Fitting a nanobody to a thioredoxin surface

How does one protein grip a surface where oily side chains, exposed backbone and charges of both signs lie side by side? It must cover the oily parts without crowding them, and repay any polar group that loses its water. That is the problem posed by our target, a thioredoxin family protein from an unclassified Methyloversatilis, and our binder is a nanobody of 124 residues. Every structure and outcome here is a computer model's judgment, with nothing measured at the bench.

The target sequence: MAKEWTVFVLCAEWCGVCRAFQPACQSFVQANPEVGLYWIDIEDEADRLGSLEVETFPTIAIARGADPVFFGPMKPDMRQIESLMNARQDKAWCSEEGGQWVRALMEAFTRSDDGKC

The starting nanobody: QVQLVESGGGLVQAGDSLRVSCAGSGFTFSSADMGWFRQAPGKEREFVASIRSDGGTLYADSVRGRFTISRDNAESMMYLQMNSLKPEDTAVYYCAALDYDSTDTPTGVLKIYWGQGTQVTVSS

Backbone model:
């Protein structure tokens, strides 16, 4: 499904902050049908993530259409993600490496609904 | 500085029990979420069990009913009791912690800290 925005929340069930964040992600998706949001348990999806190492929880990846917008640590507050999308900035807020991870996540997860909220 | 040191690994026979331990220092142990992970040769590191600061536990399906995670906040120790061990449990076992008191990350962002691992080998 081609959404205007795609958000990956890289998290894990063993992390209390991540579990507490999941309901906010679900509520956000219900209120924002133009956003495809994938809550990814990095332990469950380790094979699909390949060499991507997640060092912080949450770690967020954002794409607009096919273009990487953001990759990095972010506090568990959807208002930061919403503010980024509402500002309608076209410039990437990630390194080239981060952009490559966003593209890899798009390829690995947007061909199926696995991890989608 | 956060340090996690595992001990108690060894060579055992299938069906045996073994207990591994993790000593934590450099953070407020009682407020941390902690877990055990393992990595077999040629495989990705996988989740085994976790224990929250409030004592809540979570287990991977492959170990549920056989393994028990516990913590002793007074001694800053976490344990994994492994019963009915199978050859497929052979791996390096790693302790992990989420330090809520770290000043090295933005507020609300948690860095994952890892120990160096202890080898568990289960022969048939």
């Amino acid at each position: 499904m081609a959404k205007e925005w795609t958000v990956f929340v890289l998290c894990a069930e063993w992390c209390g902050v991540c579990r507490a964040f999941q309901p906010a992600c679900q509520s956000f998706v219900q209120a924002n049908p133009e956003v495809g949001l994938y809550w990814i348990d990095i332990e469950d999806e380790a094979d699909r993530l390949g060499s991507l190492e997640v060092e912080t929880f949450p770690t967020i990846a954002i794409a607009r259409g096919a273009d990487p917008v953001f990759f990095g640590p972010m506090k568990p507050d959807m208002r930061q993600i919403e503010s980024l999308m509402n500002a309608r900035q076209d410039k990437a807020w990630c390194s080239e490496e981060g952009g490559q991870w966003v593209r890899a996540l798009m390829e690995a997860f947007t061909r199926s609904d696995d991890g989608k909220c | 500085q956060v340090q996690l040191v595992e001990s108690g690994g060894g060579l055992v026979q299938a069906g045996d029990s073994l207990r591994v331990s993790c000593a934590g220092s450099g953070f407020t142990f009682s407020s941390a979420d902690m877990g055990w992970f393992r990595q077999a040769p040629g495989k990705e590191r996988e989740f085994v069990a976790s224990i929250r600061s409030d004592g809540g536990t979570l287990y991977a399906d492959s170990v549920r009913g056989r393994f028990t995670i516990s913590r002793d906040n007074a001694e800053s120790m976490m344990y994994l009791q492994m019963n009915s061990l199978k050859p497929e449990d052979t791996a390096v076992y790693y302790c992990a912690a989420l330090d809520y008191d770290s000043t090295d990350t933005p507020t609300g962002v948690l860095k994952i800290y890892w120990g160096q691992g202890t080898q568990v080998t289960v022969s048939s």

Residues are numbered sequentially along each chain, without an antibody numbering scheme. In the starting model, the nanobody's framework residues Phe37 and Phe47 lie against the target's Trp14 and Glu43, while its three binding loops, CDR1, CDR2 and CDR3, reach the surrounding surface. Each mutant carries one substitution and is compared with the parent, meaning the best design so far.

With tryptophan in place of Leu110, in CDR3, how well is the nanobody predicted to bind? Probably far less well than before. The leucine rests against the target's Val17 while its backbone hydrogen bonds to the target's Phe57. With tryptophan, the model cannot settle on a convincing complex. The likely trouble is that a broad, rigid ring cannot take leucine's seat while keeping that backbone pairing.

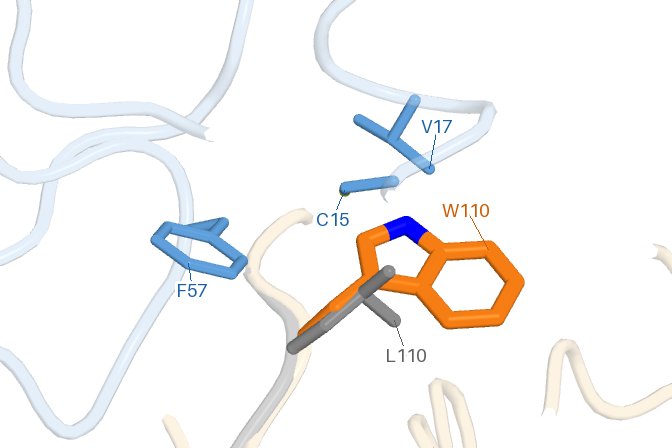
Tryptophan in place of Leu110 near the target's Cys15, Val17 and Phe57, with the old side chain gray, the new one orange and target residues blue. The close-ups each come from a single predicted structure, whose polar contacts are dashed; a bond that most other predictions lack is treated as absent in the text.

Is a mutant with tyrosine in place of Leu98 a worse binder in the model? Yes, much worse. This CDR3 leucine nestles among the target's Trp14, Cys15 and Phe57, and the mutant has no reliable docked arrangement. An aromatic ring might seem at home in that company, but tyrosine is longer and brings a hydroxyl, and the space probably suits neither feature.

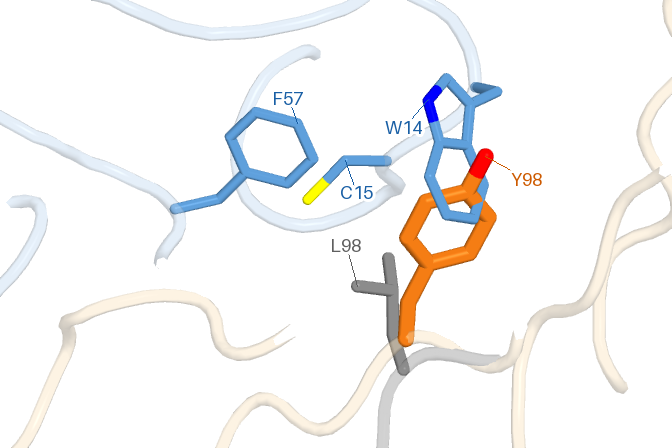
Tyrosine in place of Leu98, laid onto the earlier design's pose, with the target's Trp14, Cys15 and Phe57.

Is the computed effect of valine in place of Ala96 positive, negative or null? Strongly negative. Ala96, at the base of CDR3, only grazes the target's Trp14, yet with two more carbons here the model loses confidence in the complex. So faint a contact explains little, though valine may crowd the tryptophan or disturb the footing of the loop.

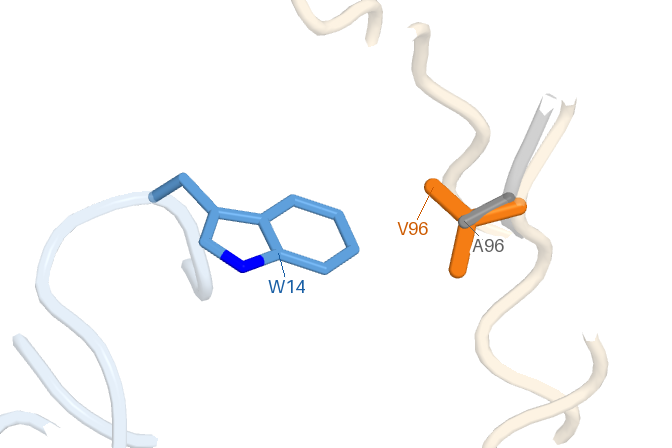
Valine in place of Ala96, with the target's Trp14.

Does isoleucine in place of Val109 enhance predicted binding? Yes, it does. Both side chains occupy the same CDR3 position against the target's Thr56, Pro73, Met74 and Lys75, so no new partner is involved. Isoleucine keeps valine's branch at the beta carbon, next to the backbone, and adds one carbon that plausibly fills the patch more completely. This mutant becomes the parent.

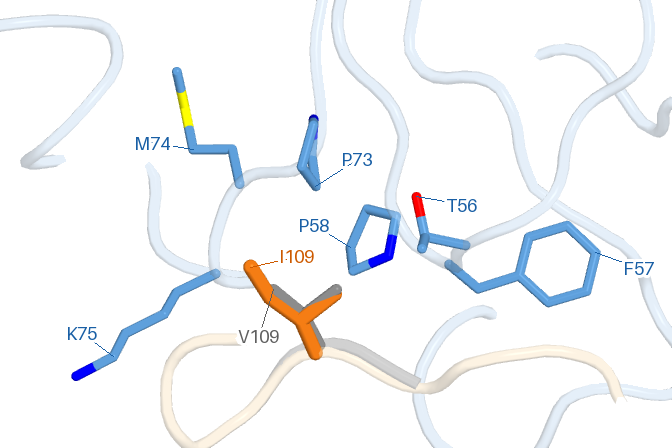
Isoleucine in place of Val109, with the target's Thr56, Phe57, Pro58, Pro73, Met74 and Lys75.

Should we expect lysine in place of Leu110 to bind worse than this new parent? Yes, worse. Lysine still reaches the target's Val17, and the backbone hydrogen bond with Phe57 survives. The partners are unchanged, but a slender, flexible chain with a charged tip is presumably a poorer cover for valine than a compact, oily leucine.

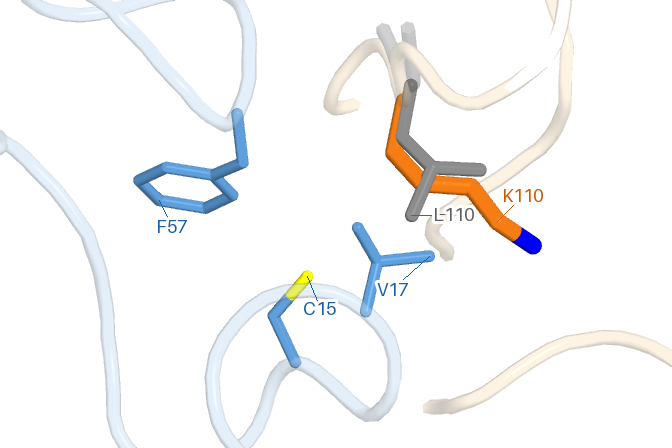
Lysine in place of Leu110, with the target's Cys15, Val17 and Phe57.

How does modelled binding fare with tyrosine in place of Leu58, in CDR2? It is probably much weaker. In the parent, the leucine just brushes the target's Glu13, and the tyrosine keeps no consistent contact with the target. Losing so light a touch hardly accounts for the size of the drop, and the cause remains unclear.

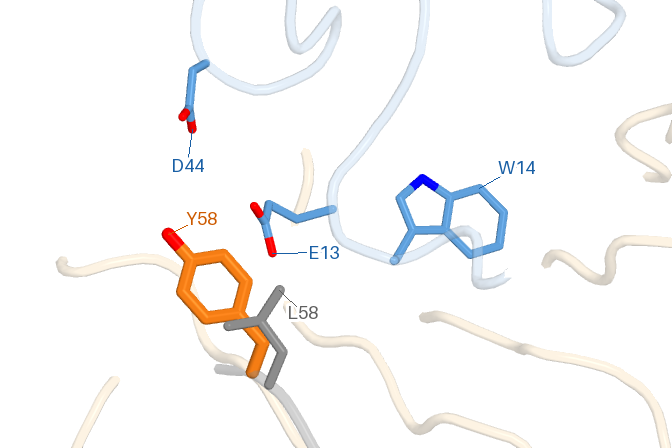
Tyrosine in place of Leu58, with the target's Glu13, Trp14 and Asp44.

Is predicted binding worse with threonine in place of Ser31? No, mutant and parent are comparable. Neither side chain at this CDR1 position holds on to the target, so the added methyl group probably has nothing to help or hinder. The parent keeps its serine.

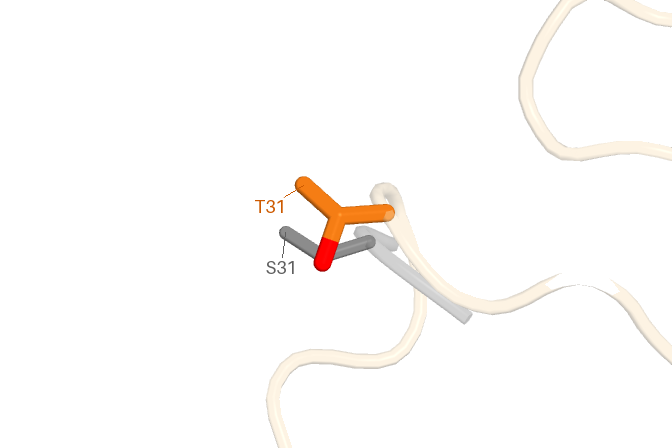
Threonine in place of Ser31, with no target residue close enough to be drawn.

Which way, if any, does serine in place of Asp33 move the computed affinity? Sharply down. This CDR1 aspartate hydrogen bonds to the backbone of the target's Gly16, and without it no dependable complex emerges. Serine can form hydrogen bonds too, but it is shorter and uncharged, and so is likely a poor stand-in for a carboxylate reaching toward a backbone NH.

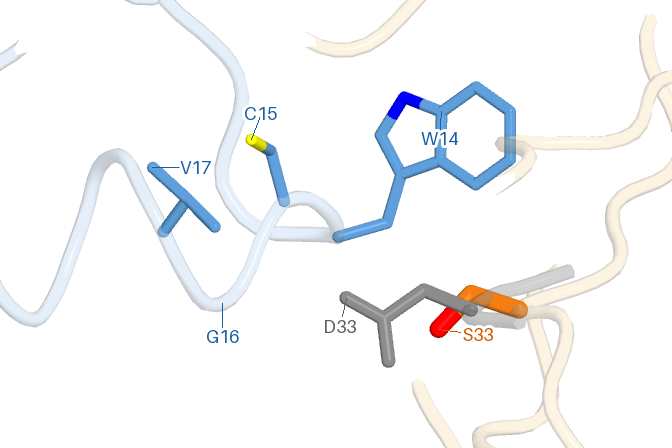
Serine in place of Asp33, with the target's Trp14, Cys15, Gly16 and Val17.

Is binding enhanced, in the model, by aspartate in place of Thr107? No, it is essentially unaltered. Like the threonine, this CDR3 aspartate only skims the target's Lys75, and the opposite charges form no salt bridge. Elsewhere, the nanobody's Tyr100 gains a hydrogen bond to the Gly16 backbone and a contact with Val17, with no net benefit. Threonine stays.

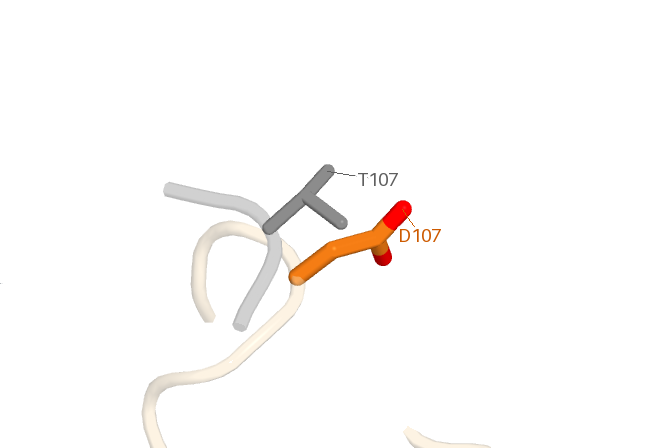
Aspartate in place of Thr107, with no target residue near enough to be shown.

Would proline in place of Leu110 be expected to bind worse than the parent? Yes, far worse. The contacts do not explain this: proline touches the target's Val17 and now Phe57, a backbone hydrogen bond with Phe57 remains, and the nanobody's Tyr100 again picks up Gly16 and Val17. Perhaps the short ring, which restricts the backbone and has no NH, strains the loop. Along with tryptophan and lysine, it suggests that this position needs both leucine's shape and its oily character.

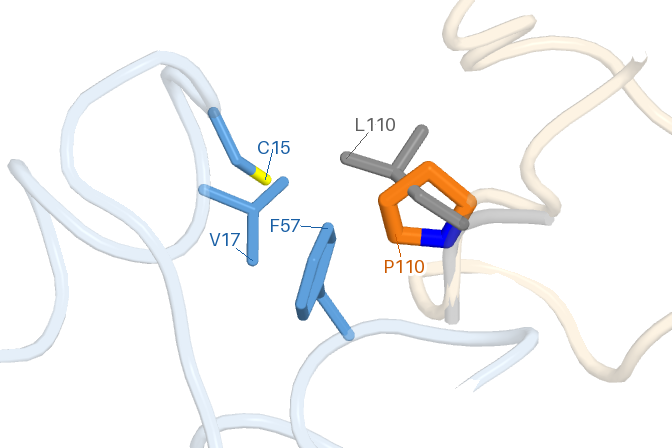
Proline in place of Leu110, with the target's Cys15, Val17 and Phe57.

With leucine in place of Ile112, how well should the nanobody bind? Probably less well than before. This CDR3 isoleucine lies against the target's Trp14, Glu55 and Phe57 and makes a backbone hydrogen bond with Glu55. Leucine keeps the rest but loses Phe57, and the nanobody's Ile109 slips off the target's Lys75. Since the two side chains are isomers, the position of the branch is the likely cause.

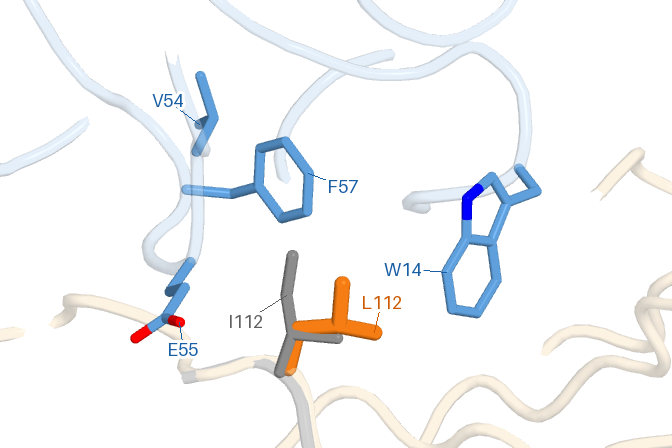
Leucine in place of Ile112, with the target's Trp14, Val54, Glu55 and Phe57.

Does aspartate in place of Arg52 make for a worse binder in the prediction? No, a better one. The CDR2 arginine sits close to the target's Arg19, setting positive charge against positive charge, whereas aspartate forms a salt bridge with it. The nanobody's Leu58 also comes to rest on the target's Trp14. Turning repulsion into attraction is the natural explanation, and this mutant, carrying both Ile109 and Asp52, is now the parent.

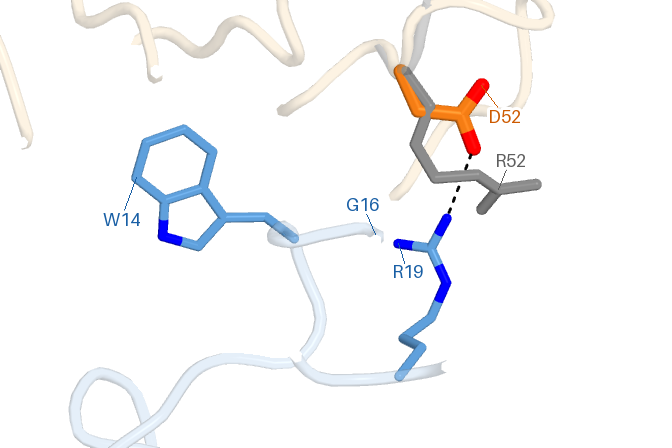
Aspartate in place of Arg52, with the target's Trp14, Gly16 and Arg19.

Is the effect of valine in place of Ile112 on predicted affinity positive, negative or null? Null, or close to it. Valine preserves the contacts with the target's Trp14, Glu55 and Phe57, along with the backbone hydrogen bond to Glu55. It shares isoleucine's beta branch, which leucine lacks, so branching seems to matter more here than the extra carbon. The parent retains isoleucine.

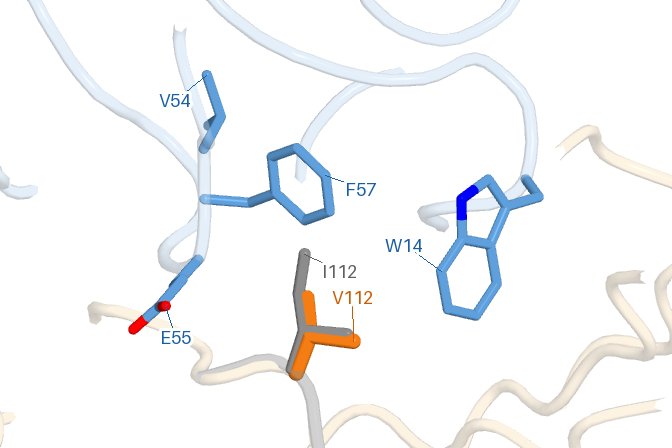
Valine in place of Ile112, with the target's Trp14, Val54, Glu55 and Phe57.

Now that the parent has Asp52, does lysine in place of Leu110 enhance computed binding? No, it diminishes it. Lysine keeps the target's Val17 and the backbone bond with Phe57, and adds Cys15. The nanobody's Ala96 and Lys111 also gain contacts, with Trp14 and Thr56 respectively. More contacts evidently need not mean a better interface, and lysine again seems ill suited to this oily spot.

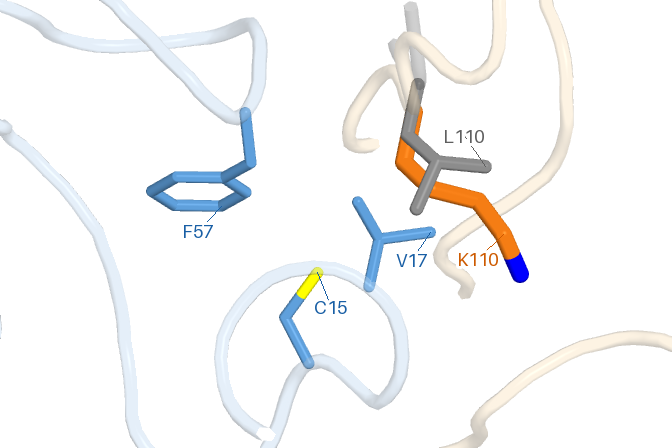
Lysine in place of Leu110, with the target's Cys15, Val17 and Phe57.

Should serine in place of Pro106 bind worse than the parent? No, it is predicted to bind about as well. Neither residue makes lasting contact with the target. Removing a proline can loosen a loop, but this part of CDR3 does not appear to depend on its stiffness. The substitution is not carried forward.

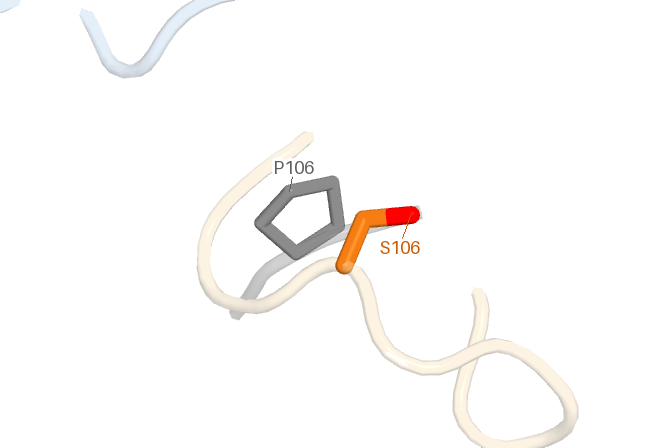
Serine in place of Pro106, with no target residue close enough to be drawn.

What becomes of predicted binding with leucine in place of Ile109? It is probably weaker than before. Both residues meet the target's Thr56, Pro73 and Met74 in these models, so the contacts alone cannot tell them apart. Isoleucine has now outdone both valine and leucine, which suggests that this patch rewards a beta branch and the extra carbon together.

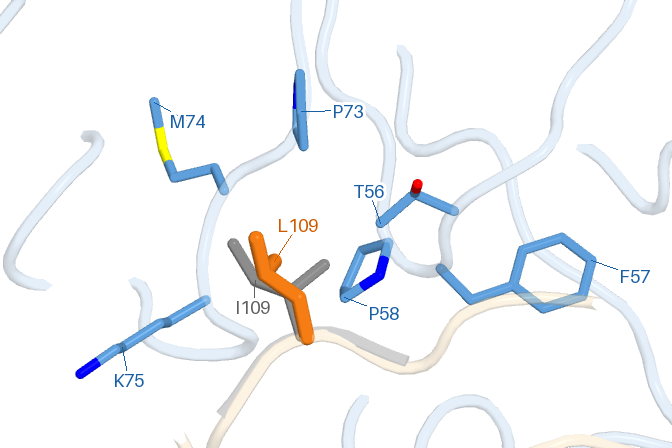
Leucine in place of Ile109, with the target's Thr56, Phe57, Pro58, Pro73, Met74 and Lys75.

On the present parent, is aspartate in place of Thr107 worse for modelled binding? No, the two are comparable. Threonine makes glancing contact with the target's Lys75, and aspartate with both Lys75 and Pro76, still without a salt bridge. An opposite charge loosely placed at the rim, where water probably screens it, seems to earn little. Threonine remains.

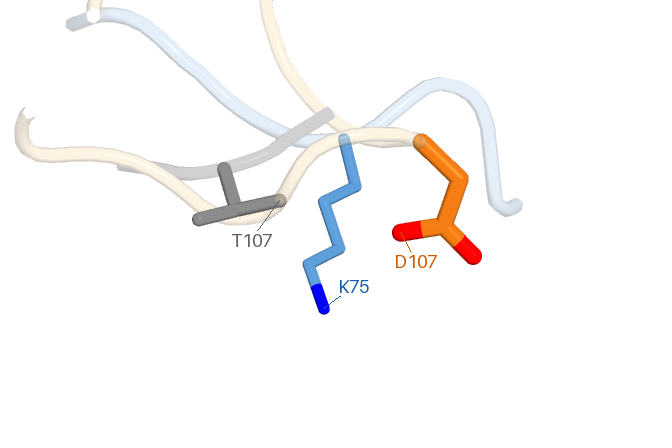
Aspartate in place of Thr107, with the old binder laid onto the new pose and the target's Lys75 drawn.

What effect does arginine in place of Ser50 have on computed affinity? A large negative one. The small CDR2 serine sits right against the target's Trp14, and with arginine the model finds no trustworthy way to join the proteins. There is probably no room for so long a side chain, and its charge may also be unwelcome near the target's Arg19.

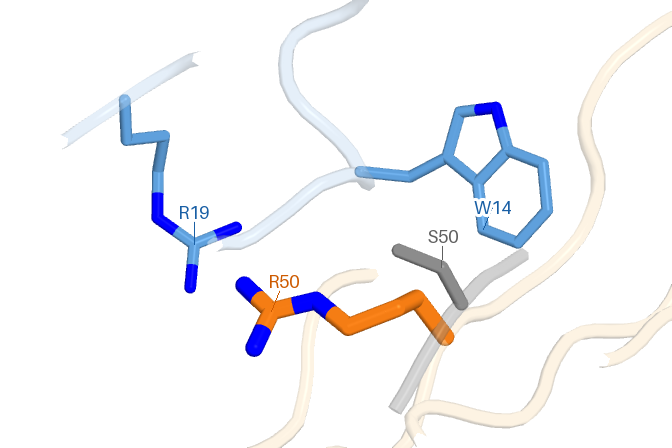
Arginine in place of Ser50, with the target's Trp14 and Arg19.

The best design overall therefore has two substitutions, isoleucine in place of Val109 and aspartate in place of Arg52. Its interface is modelled with confidence, and it is predicted to bind far better than the starting nanobody.

Its sequence: QVQLVESGGGLVQAGDSLRVSCAGSGFTFSSADMGWFRQAPGKEREFVASIDSDGGTLYADSVRGRFTISRDNAESMMYLQMNSLKPEDTAVYYCAALDYDSTDTPTGILKIYWGQGTQVTVSS

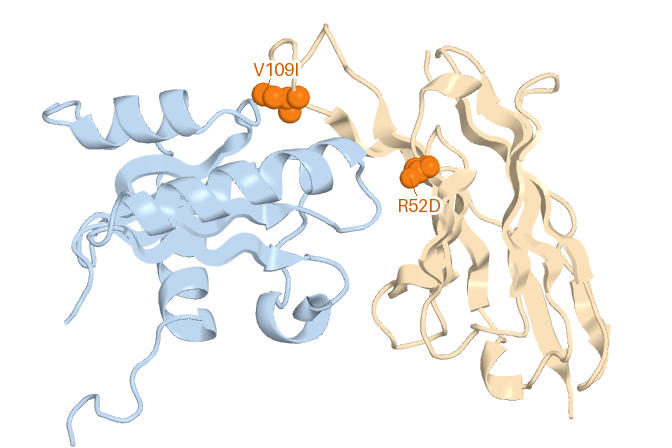
The whole final complex, with the target pale blue, the nanobody pale orange and the side chains that differ from the start as orange spheres.

So what does this target want from a binder? The predictions favor a close, largely oily fit around its Trp14 and Phe57. On the nanobody, that means leucine at 98 and a beta-branched isoleucine or valine at 112, with Ala96 and Ser50 kept small and Leu58 retained. Phe37 and Phe47 complete the surround of Trp14, though neither is tested here. Leucine is favored at 110, over the target's Val17, and isoleucine at 109, against its Thr56, Pro73 and Met74.

The predictions also favor well-placed polar partners: the nanobody's Asp33 for the target's Gly16 backbone, Asp52 for its Arg19, and the backbone at 110 and 112 paired with its Phe57 and Glu55. They weigh against a positive charge facing Arg19, added bulk around Trp14, tryptophan, lysine or proline at 110, and leucine at 109 or 112. Nanobody positions 31, 106 and 107 tolerate the substitutions tried, but gain nothing clear from them.